# Fitting a minibinder to filamentous hemagglutinin

A tyrosine sits on a helix of filamentous hemagglutinin from Pseudomonas sp. GL93, offering a broad ring to pack against and a hydroxyl for hydrogen bonding. Our starting design, a 93-residue minibinder, meets it with two helices joined by an aspartate-rich loop. Every structure and every change in binding here is computed, not measured.

Target sequence, possibly one domain of the protein: MFSEEGSENAALYPKLKEQLILENLKNLASQDPRLATAVNGSGTNNPNFSIGQGTSTESDQLGKTWVGDGAKKTGDGLGLISADGTRVYRPPMSKDSPFAPTGVQANFERYNINPTTGQRIKVSNGHLNIKD

Starting binder: QLNLFRPDMSLEEVVRHGKRFEVEMAPYLVEKVERRREARRRRRRRRRRDDDDDDDDDDDDDDDDDLEDELYQEAYLFRQIIRKAFQKWLEAQ

Computed backbone of the complex, before any changes:
Amino acid sequence: MFSEEGSENAALYPKLKEQLILENLKNLASQDPRLATAVNGSGTNNPNFSIGQGTSTESDQLGKTWVGDGAKKTGDGLGLISADGTRVYRPPMSKDSPFAPTGVQANFERYNINPTTGQRIKVSNGHLNIKD
Amino acid sequence: QLNLFRPDMSLEEVVRHGKRFEVEMAPYLVEKVERRREARRRRRRRRRRDDDDDDDDDDDDDDDDDLEDELYQEAYLFRQIIRKAFQKWLEAQ
């Protein structure tokens, strides 16, 4: 059983967490227009959209910025996931898709996580077209 | 905006309050992570792909995060909250 202060802290933590996440997103959006676009999302129920174009090197630099300090590799070892679990960078890979005009894309994904169930909902999936 | 540390706290009070926050929240964070994992196990979800979603998600939603990884994620976020709150307190001095 929490102490009276422990109960107040337990109620405070979700609000502080929400504030931190929002501040981190604002900081990301200020650093590059393509990241700002990935933060903002598609504006529709379809999270998939283009955030622009860049080189493979620019993509990896943006990807490291996107996931931030304390990032870990995804379970398959191919991408990076932010320390808070809400942002994923997938490095450039070949895409056979009419939505990939350069044939190669990297992904900048953002998730909302239900704090009770742990369900992850992809709310933004920014595709960076790669042209070296 | 919510602040963990009031601007009128002394450094000693900030350190004491931050340590108490860490100690009191640790079991809550563990319990919260365990509840989320139990809820996921009870709820069966299948990953689906279609042509509108060209995201070949190589992060397995149900199986990639073991308990240790989720605890790491929550603990890291928790420490960032404290660090950012301390920075804001420093700026107000």

Each round mutates the running best binder and is compared with it.

## The N-terminal loop and first helix

Round 1. Is it correct to say that L4S outperforms the starting design?

Result: No, predicted performance is on par, so the start remains the running best. Binder L4 only grazes target L12 and L16, and serine still brushes L16. The pose shifts, but the leucine seems to have had little grip to lose.

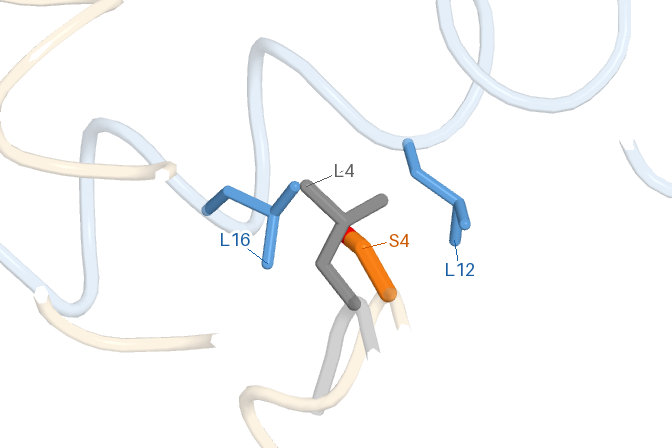
L4S near target L12 and L16, with the old side chain gray, the new one orange and target residues blue. Here and below, any dashes link polar atoms that lie close in one sampled model; the text follows the consensus of the predictions, so the two can differ.

Round 2. Can R43H be regarded as beneficial?

Result: Yes, it is predicted to help, and it joins the running best. The arginine, on the binder's first helix, skims target Q119, while histidine makes no lasting contact. The benefit may be indirect: nearby binder R40 gains a hydrogen bond to the backbone of target T117.

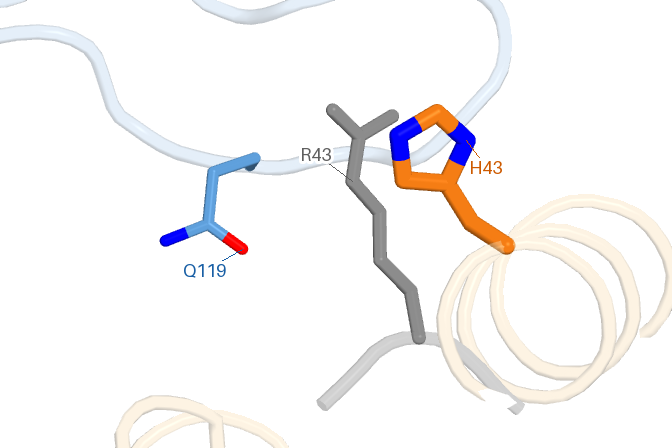
R43H beside target Q119.

## The acidic loop

Round 3. Does D63L outperform the running best?

Result: Yes, it binds better in the model and is carried forward. The aspartate has no stable partner. Leucine packs against V88, Y111 and R120 on the target's strands, and its backbone hydrogen-bonds to R120. Valine, an aromatic ring and an arginine's carbon stem make a greasy surface that plausibly suits leucine better than a water-loving carboxylate. Next door, binder D62 gains a backbone hydrogen bond with target G75.

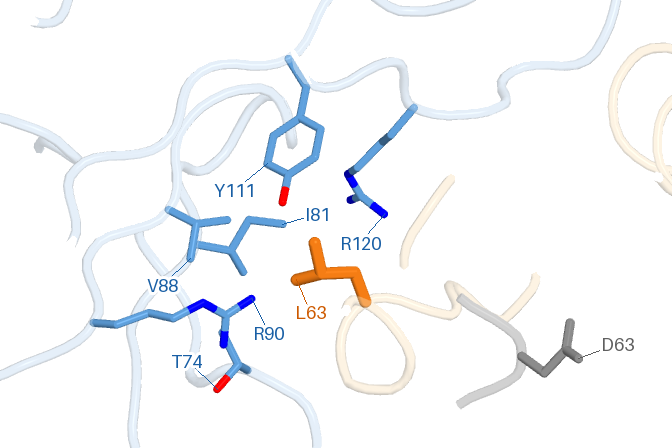
D63L among target V88, Y111 and R120, with the old binder overlaid on the new pose.

Round 4. Does D62A reduce affinity?

Result: No, predicted affinity holds, and D62 stays. Alanine gives up a hydrogen bond to target T74 and a salt bridge to R90, but keeps the backbone bond with G75. It also removes a negative charge beside target D76, so losses and relief may cancel.

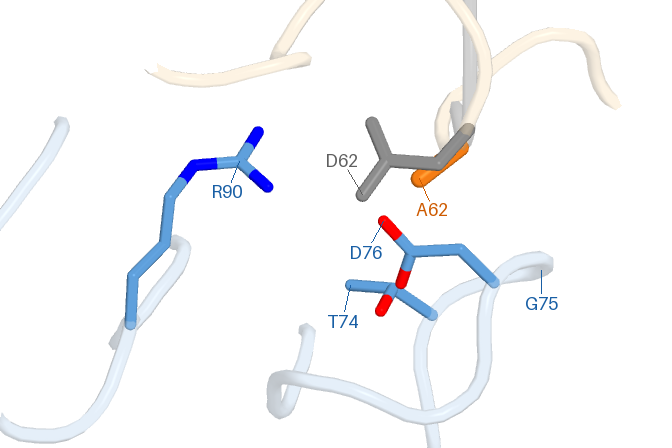
D62A with target T74, G75, D76 and R90.

## The helix flanks and the target's T117 loop

Round 5. Is Y76H worth pursuing?

Result: Not for binding, which is predicted to be unchanged, so Y76 stays. From the binder's second helix, either ring rests on target A83. The smaller one apparently covers that little methyl group well enough.

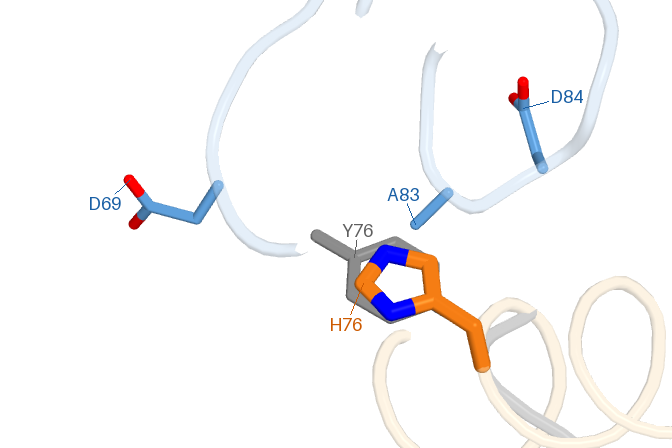
Y76H near target D69, A83 and D84.

Round 6. Is it correct to say that R40L beats the running best?

Result: No, it underperforms in the prediction and is dropped. Binder R40 packs on target T117 and Q119 and hydrogen-bonds to the T117 backbone. Leucine keeps the Q119 contact and bonds to T117 through its own backbone, but no longer packs there. A short, branched side chain may fit this polar loop less well.

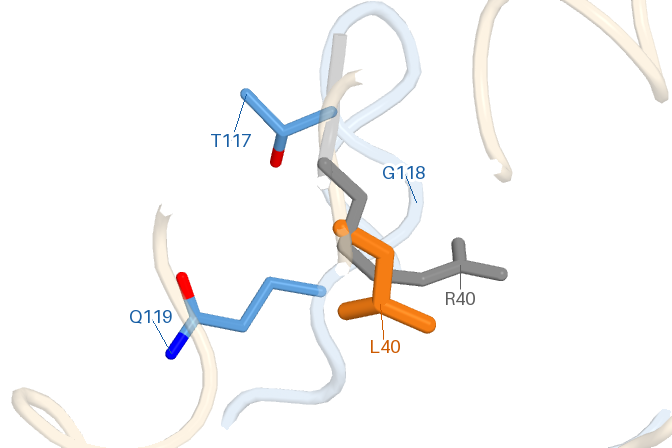
R40L against target T117, G118 and Q119.

Round 7. Can R36S/D55S/D58Q be regarded as beneficial?

Result: No, the trio is predicted to be detrimental and is discarded. On the binder's first helix, S36 escapes the like charge of target K17 but loses its packing on T116. In the binder's loop, S55 lets go of target N48, N125 and H127, while Q58 trades a salt bridge with K122 for a hydrogen bond to R90. Any of these could carry the cost.

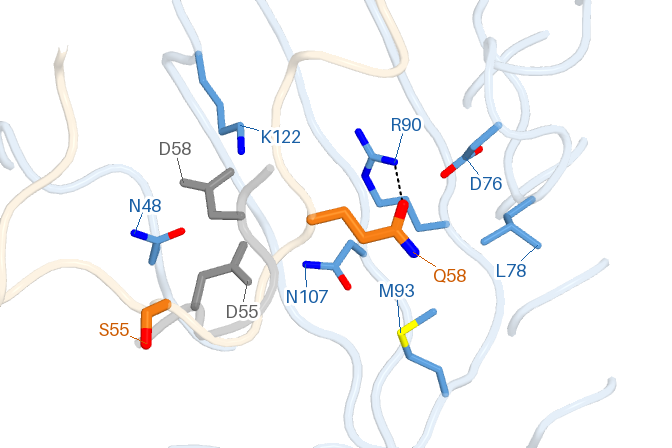
D58Q and D55S near target N48, R90 and K122.

Round 8. Does E70R outperform the running best?

Result: No, modelled binding is weaker, and E70 stays. This glutamate on the binder's second helix hardly reaches target G118. Arginine hydrogen-bonds to the G118 backbone but brings positive charge close to target R120, and binder R36, A39 and R40 lose contacts with target T116 or T117. Repulsion and a disturbed fit probably outweigh the new bond.

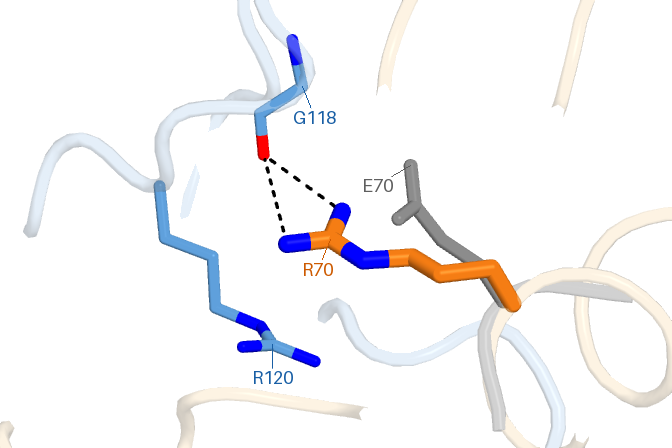
E70R beside target G118 and R120.

Round 9. Does M9K/R40Y/Q80L reduce affinity?

Result: No, predicted affinity is about the same, and none is kept. Binder position 9 stays off the target either way. Binder L80 loses glutamine's hydrogen bond to target N24 and most of its contact with L20. Binder Y40 makes the same contacts with target T117 and Q119 that leucine did, so losing arginine's side-chain bond may not fully explain round 6, unless the companion mutations compensate here.

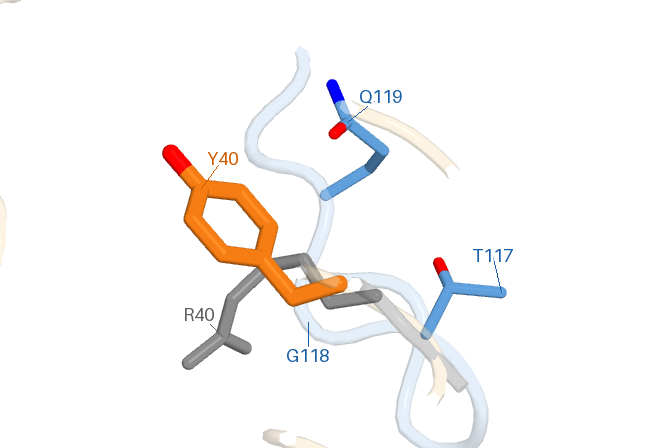
R40Y against target T117, G118 and Q119.

## Around target Y13 and K17

Round 10. Is Y28W/D65Q/L77Y worth pursuing?

Result: No, it is predicted to bind worse and is set aside. Binder W28, on the first helix, extends tyrosine's contact with target F2 to A10 and Y13. Binder Y77, on the second, adds packing on target I21 and a hydrogen bond to D84. However, Q65 in the binder's loop forfeits the salt bridge to target R120. That loss or the extra bulk at 77 could be responsible.

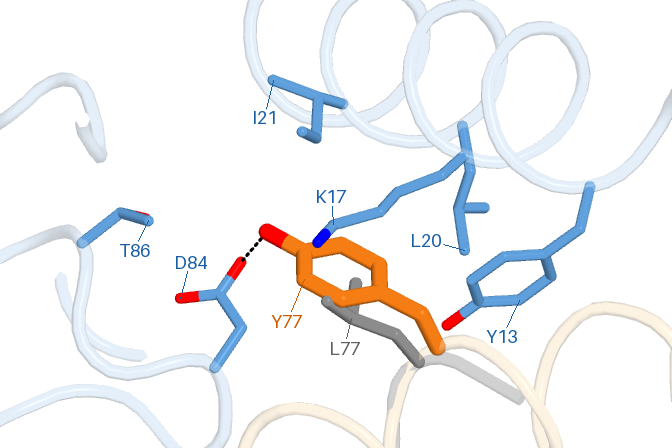
L77Y among target K17, I21 and D84.

Round 11. Is it correct to say that Y28W/D57G/F78L outperforms the running best?

Result: Yes, the prediction improves, and all three are carried forward. Binder W28 again spans target F2, A10 and Y13. Binder L78 packs on Y13 as phenylalanine did, and binder F21 now reaches that ring too. G57 gives up the binder loop's salt bridge to target K95. Fuller nonpolar cover for Y13 is an attractive explanation, though no single mutation can claim the credit.

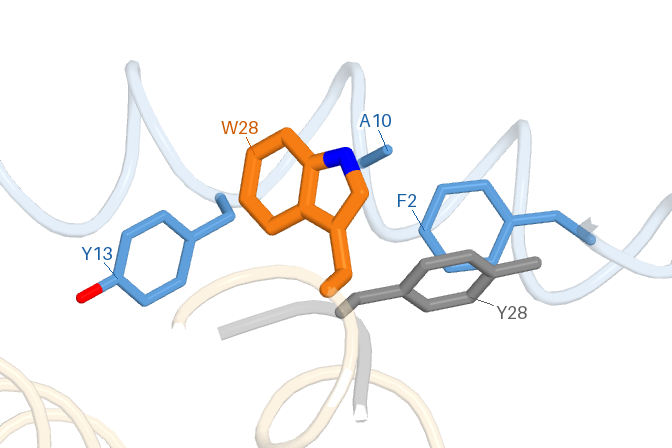
Y28W over target F2, A10 and Y13.

Round 12. Can L77V be regarded as beneficial?

Result: No, it is inconsequential in the model, so L77 stays. Both side chains pack on target K17 and D84, suggesting that a modest aliphatic group is enough here.

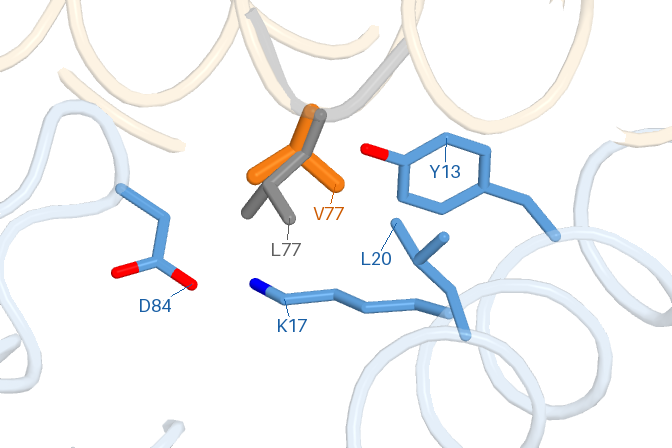
L77V near target Y13, K17, L20 and D84.

Round 13. Does E74D outperform the running best?

Result: No, its predicted binding is far worse, and E74 stays. On the binder's second helix, aspartate keeps glutamate's salt bridge to target K17 and even adds hydrogen bonds to Y13, while binder F21 loses its contact with Y13. Holding a charge closer to the helix may disturb the packing around that ring, but the contacts alone don't explain so large a drop.

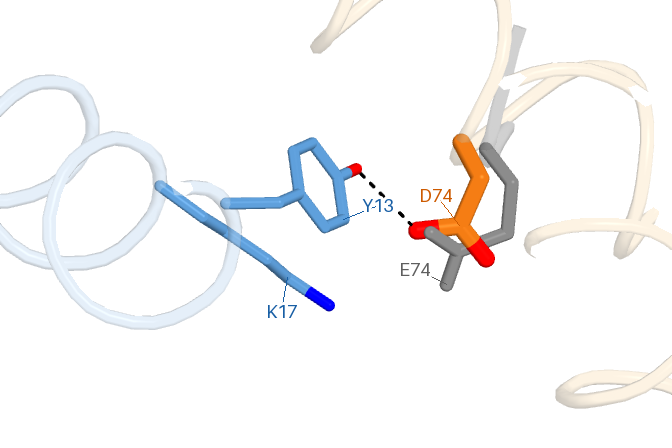
E74D with target Y13 and K17.

Round 14. Does W28Y/D65E/L78F reduce affinity?

Result: Yes, predicted affinity falls sharply, and the set is rejected. Binder Y28 still touches target F2 and A10 but not Y13, and binder F21 loses Y13 as well. Binder F78 still packs on that ring, and E65 keeps the bridge to target R120. Undoing two of round 11's mutations may explain the fall, although the longer acid at 65 cannot be cleared.

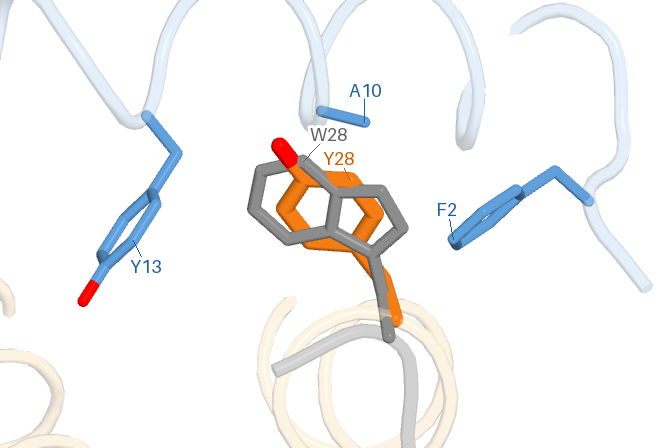
W28Y over target F2, A10 and Y13.

Round 15. Is D56N/L78I/K88A worth pursuing?

Result: No, computed binding is worse, so the running best stands. In the binder's loop, N56 retains only a glancing touch on target K95. On the second helix, A88 loses lysine's salt bridge to target E23, and I78 still packs on Y13, though binder F21 again slips off it. The blame cannot be divided among the three.

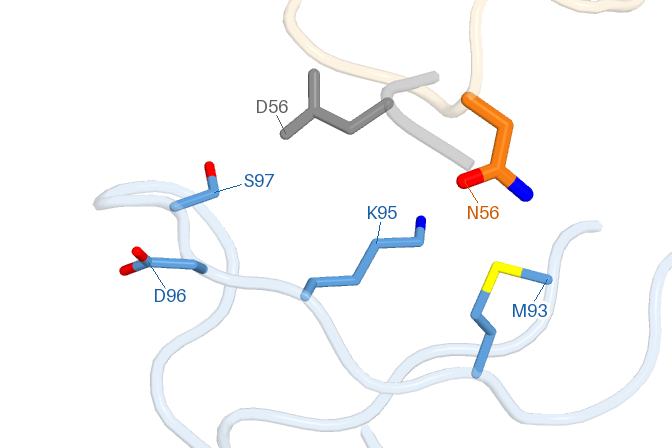
D56N near target M93, K95, D96 and S97.

## The binder's loops and charged contacts

Round 16. Is it correct to say that L2H/R20A/E74A beats the running best?

Result: No, predicted performance is on par, and the set is not kept. Binder H2 preserves leucine's contact with target K15 and backbone bond to Q19, adding packing on L12 and Q19. The alanines remove salt bridges to target E5 and K17. Unless histidine compensates, neither bridge is essential, which suggests that E74D suffers from an ill-placed carboxylate more than from missing glutamate.

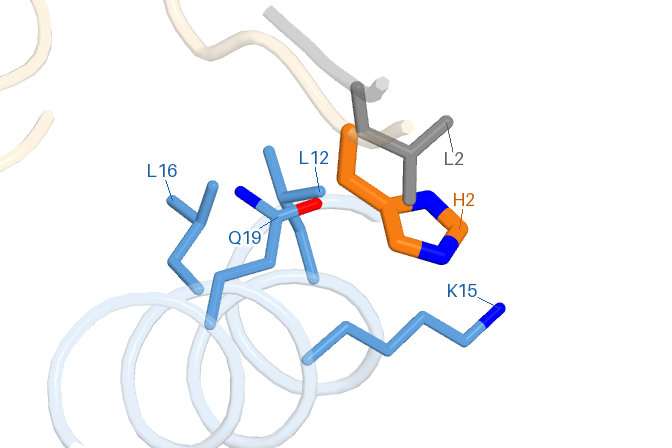
L2H along target L12, K15, L16 and Q19.

Round 17. Can L2P/D60L/D61A be regarded as beneficial?

Result: No, the predicted effect is negligible, and none is adopted. Binder P2 packs on target K15 but loses the backbone bond to Q19. Binder L60 packs on target Y111, shedding both a salt bridge to K122 and a like charge near E109, perhaps an even trade. Binder position 61 has no steady partner in either form.

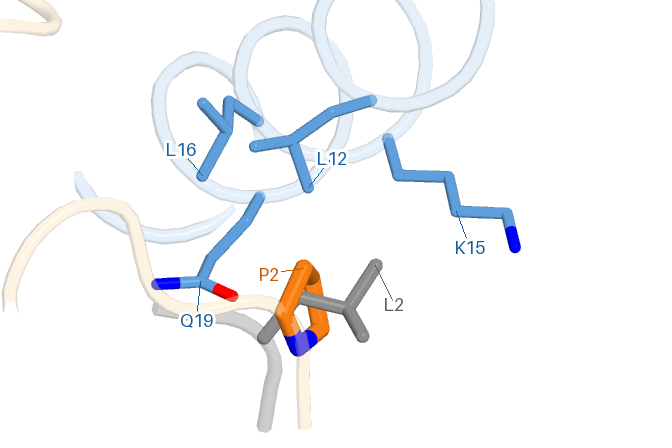
L2P along target L12, K15, L16 and Q19.

Round 18. Does D59E outperform the running best?

Result: No, they perform alike in the model, so D59 stays. The aspartate has no regular contact, whereas the longer glutamate forms a salt bridge with target K122. Binder D60 loses its own bridge to that lysine, so the interaction seems simply to change hands.

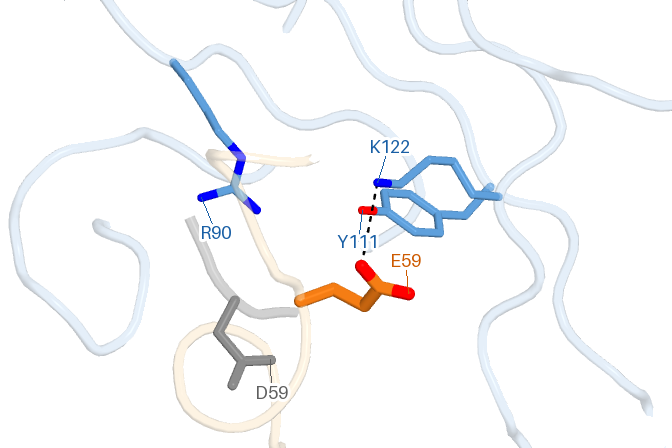
D59E near target R90, Y111 and K122, with the old binder overlaid on the new pose.

## The whole interface

The overall best is the round 11 design, carrying Y28W/R43H/D57G/D63L/F78L. It is predicted to bind far better than the start, and its interface is modelled with confidence.

Final binder: QLNLFRPDMSLEEVVRHGKRFEVEMAPWLVEKVERRREARRRHRRRRRRDDDDDDDGDDDDDLDDDLEDELYQEAYLLRQIIRKAFQKWLEAQ

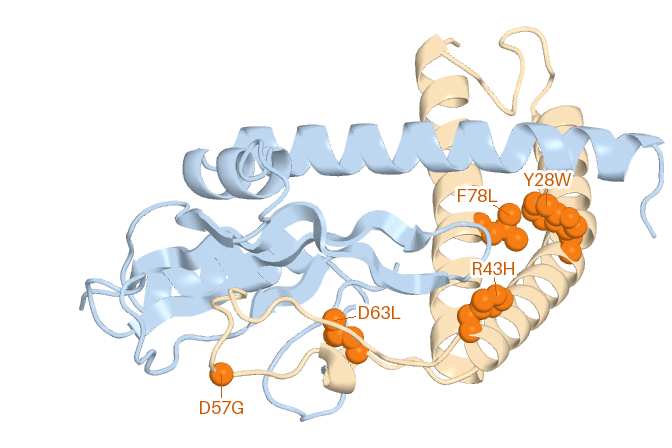
The final complex, with the target pale blue, the binder pale orange and the side chains that differ from the start as orange spheres.

## What this target wants

The predictions favor nonpolar cover for target Y13, supplied by binder F21, M25, W28, L29, L78 and I81. Tryptophan at 28 and leucine at 78 are the preferred pairing, though neither is tested alone. They also favor leucine at binder 63, against target V88, Y111 and R120, the clearest case of a single mutation gaining both contacts and predicted binding.

Around those patches, the models support histidine at binder 43, arginine over leucine at 40 beside target T117, and a modest aliphatic residue at 77. Acid at binder 65 complements target R120, and keeping aspartate is the cautious choice. Binder positions 4, 59, 62 and 76 tolerate the substitutions tried.

The predictions argue against arginine at binder 70, near target R120, and strongly against aspartate at 74, beside target Y13 and K17. Both add hydrogen bonds yet weaken modelled binding, so a new polar contact here needs to be weighed against the packing it displaces.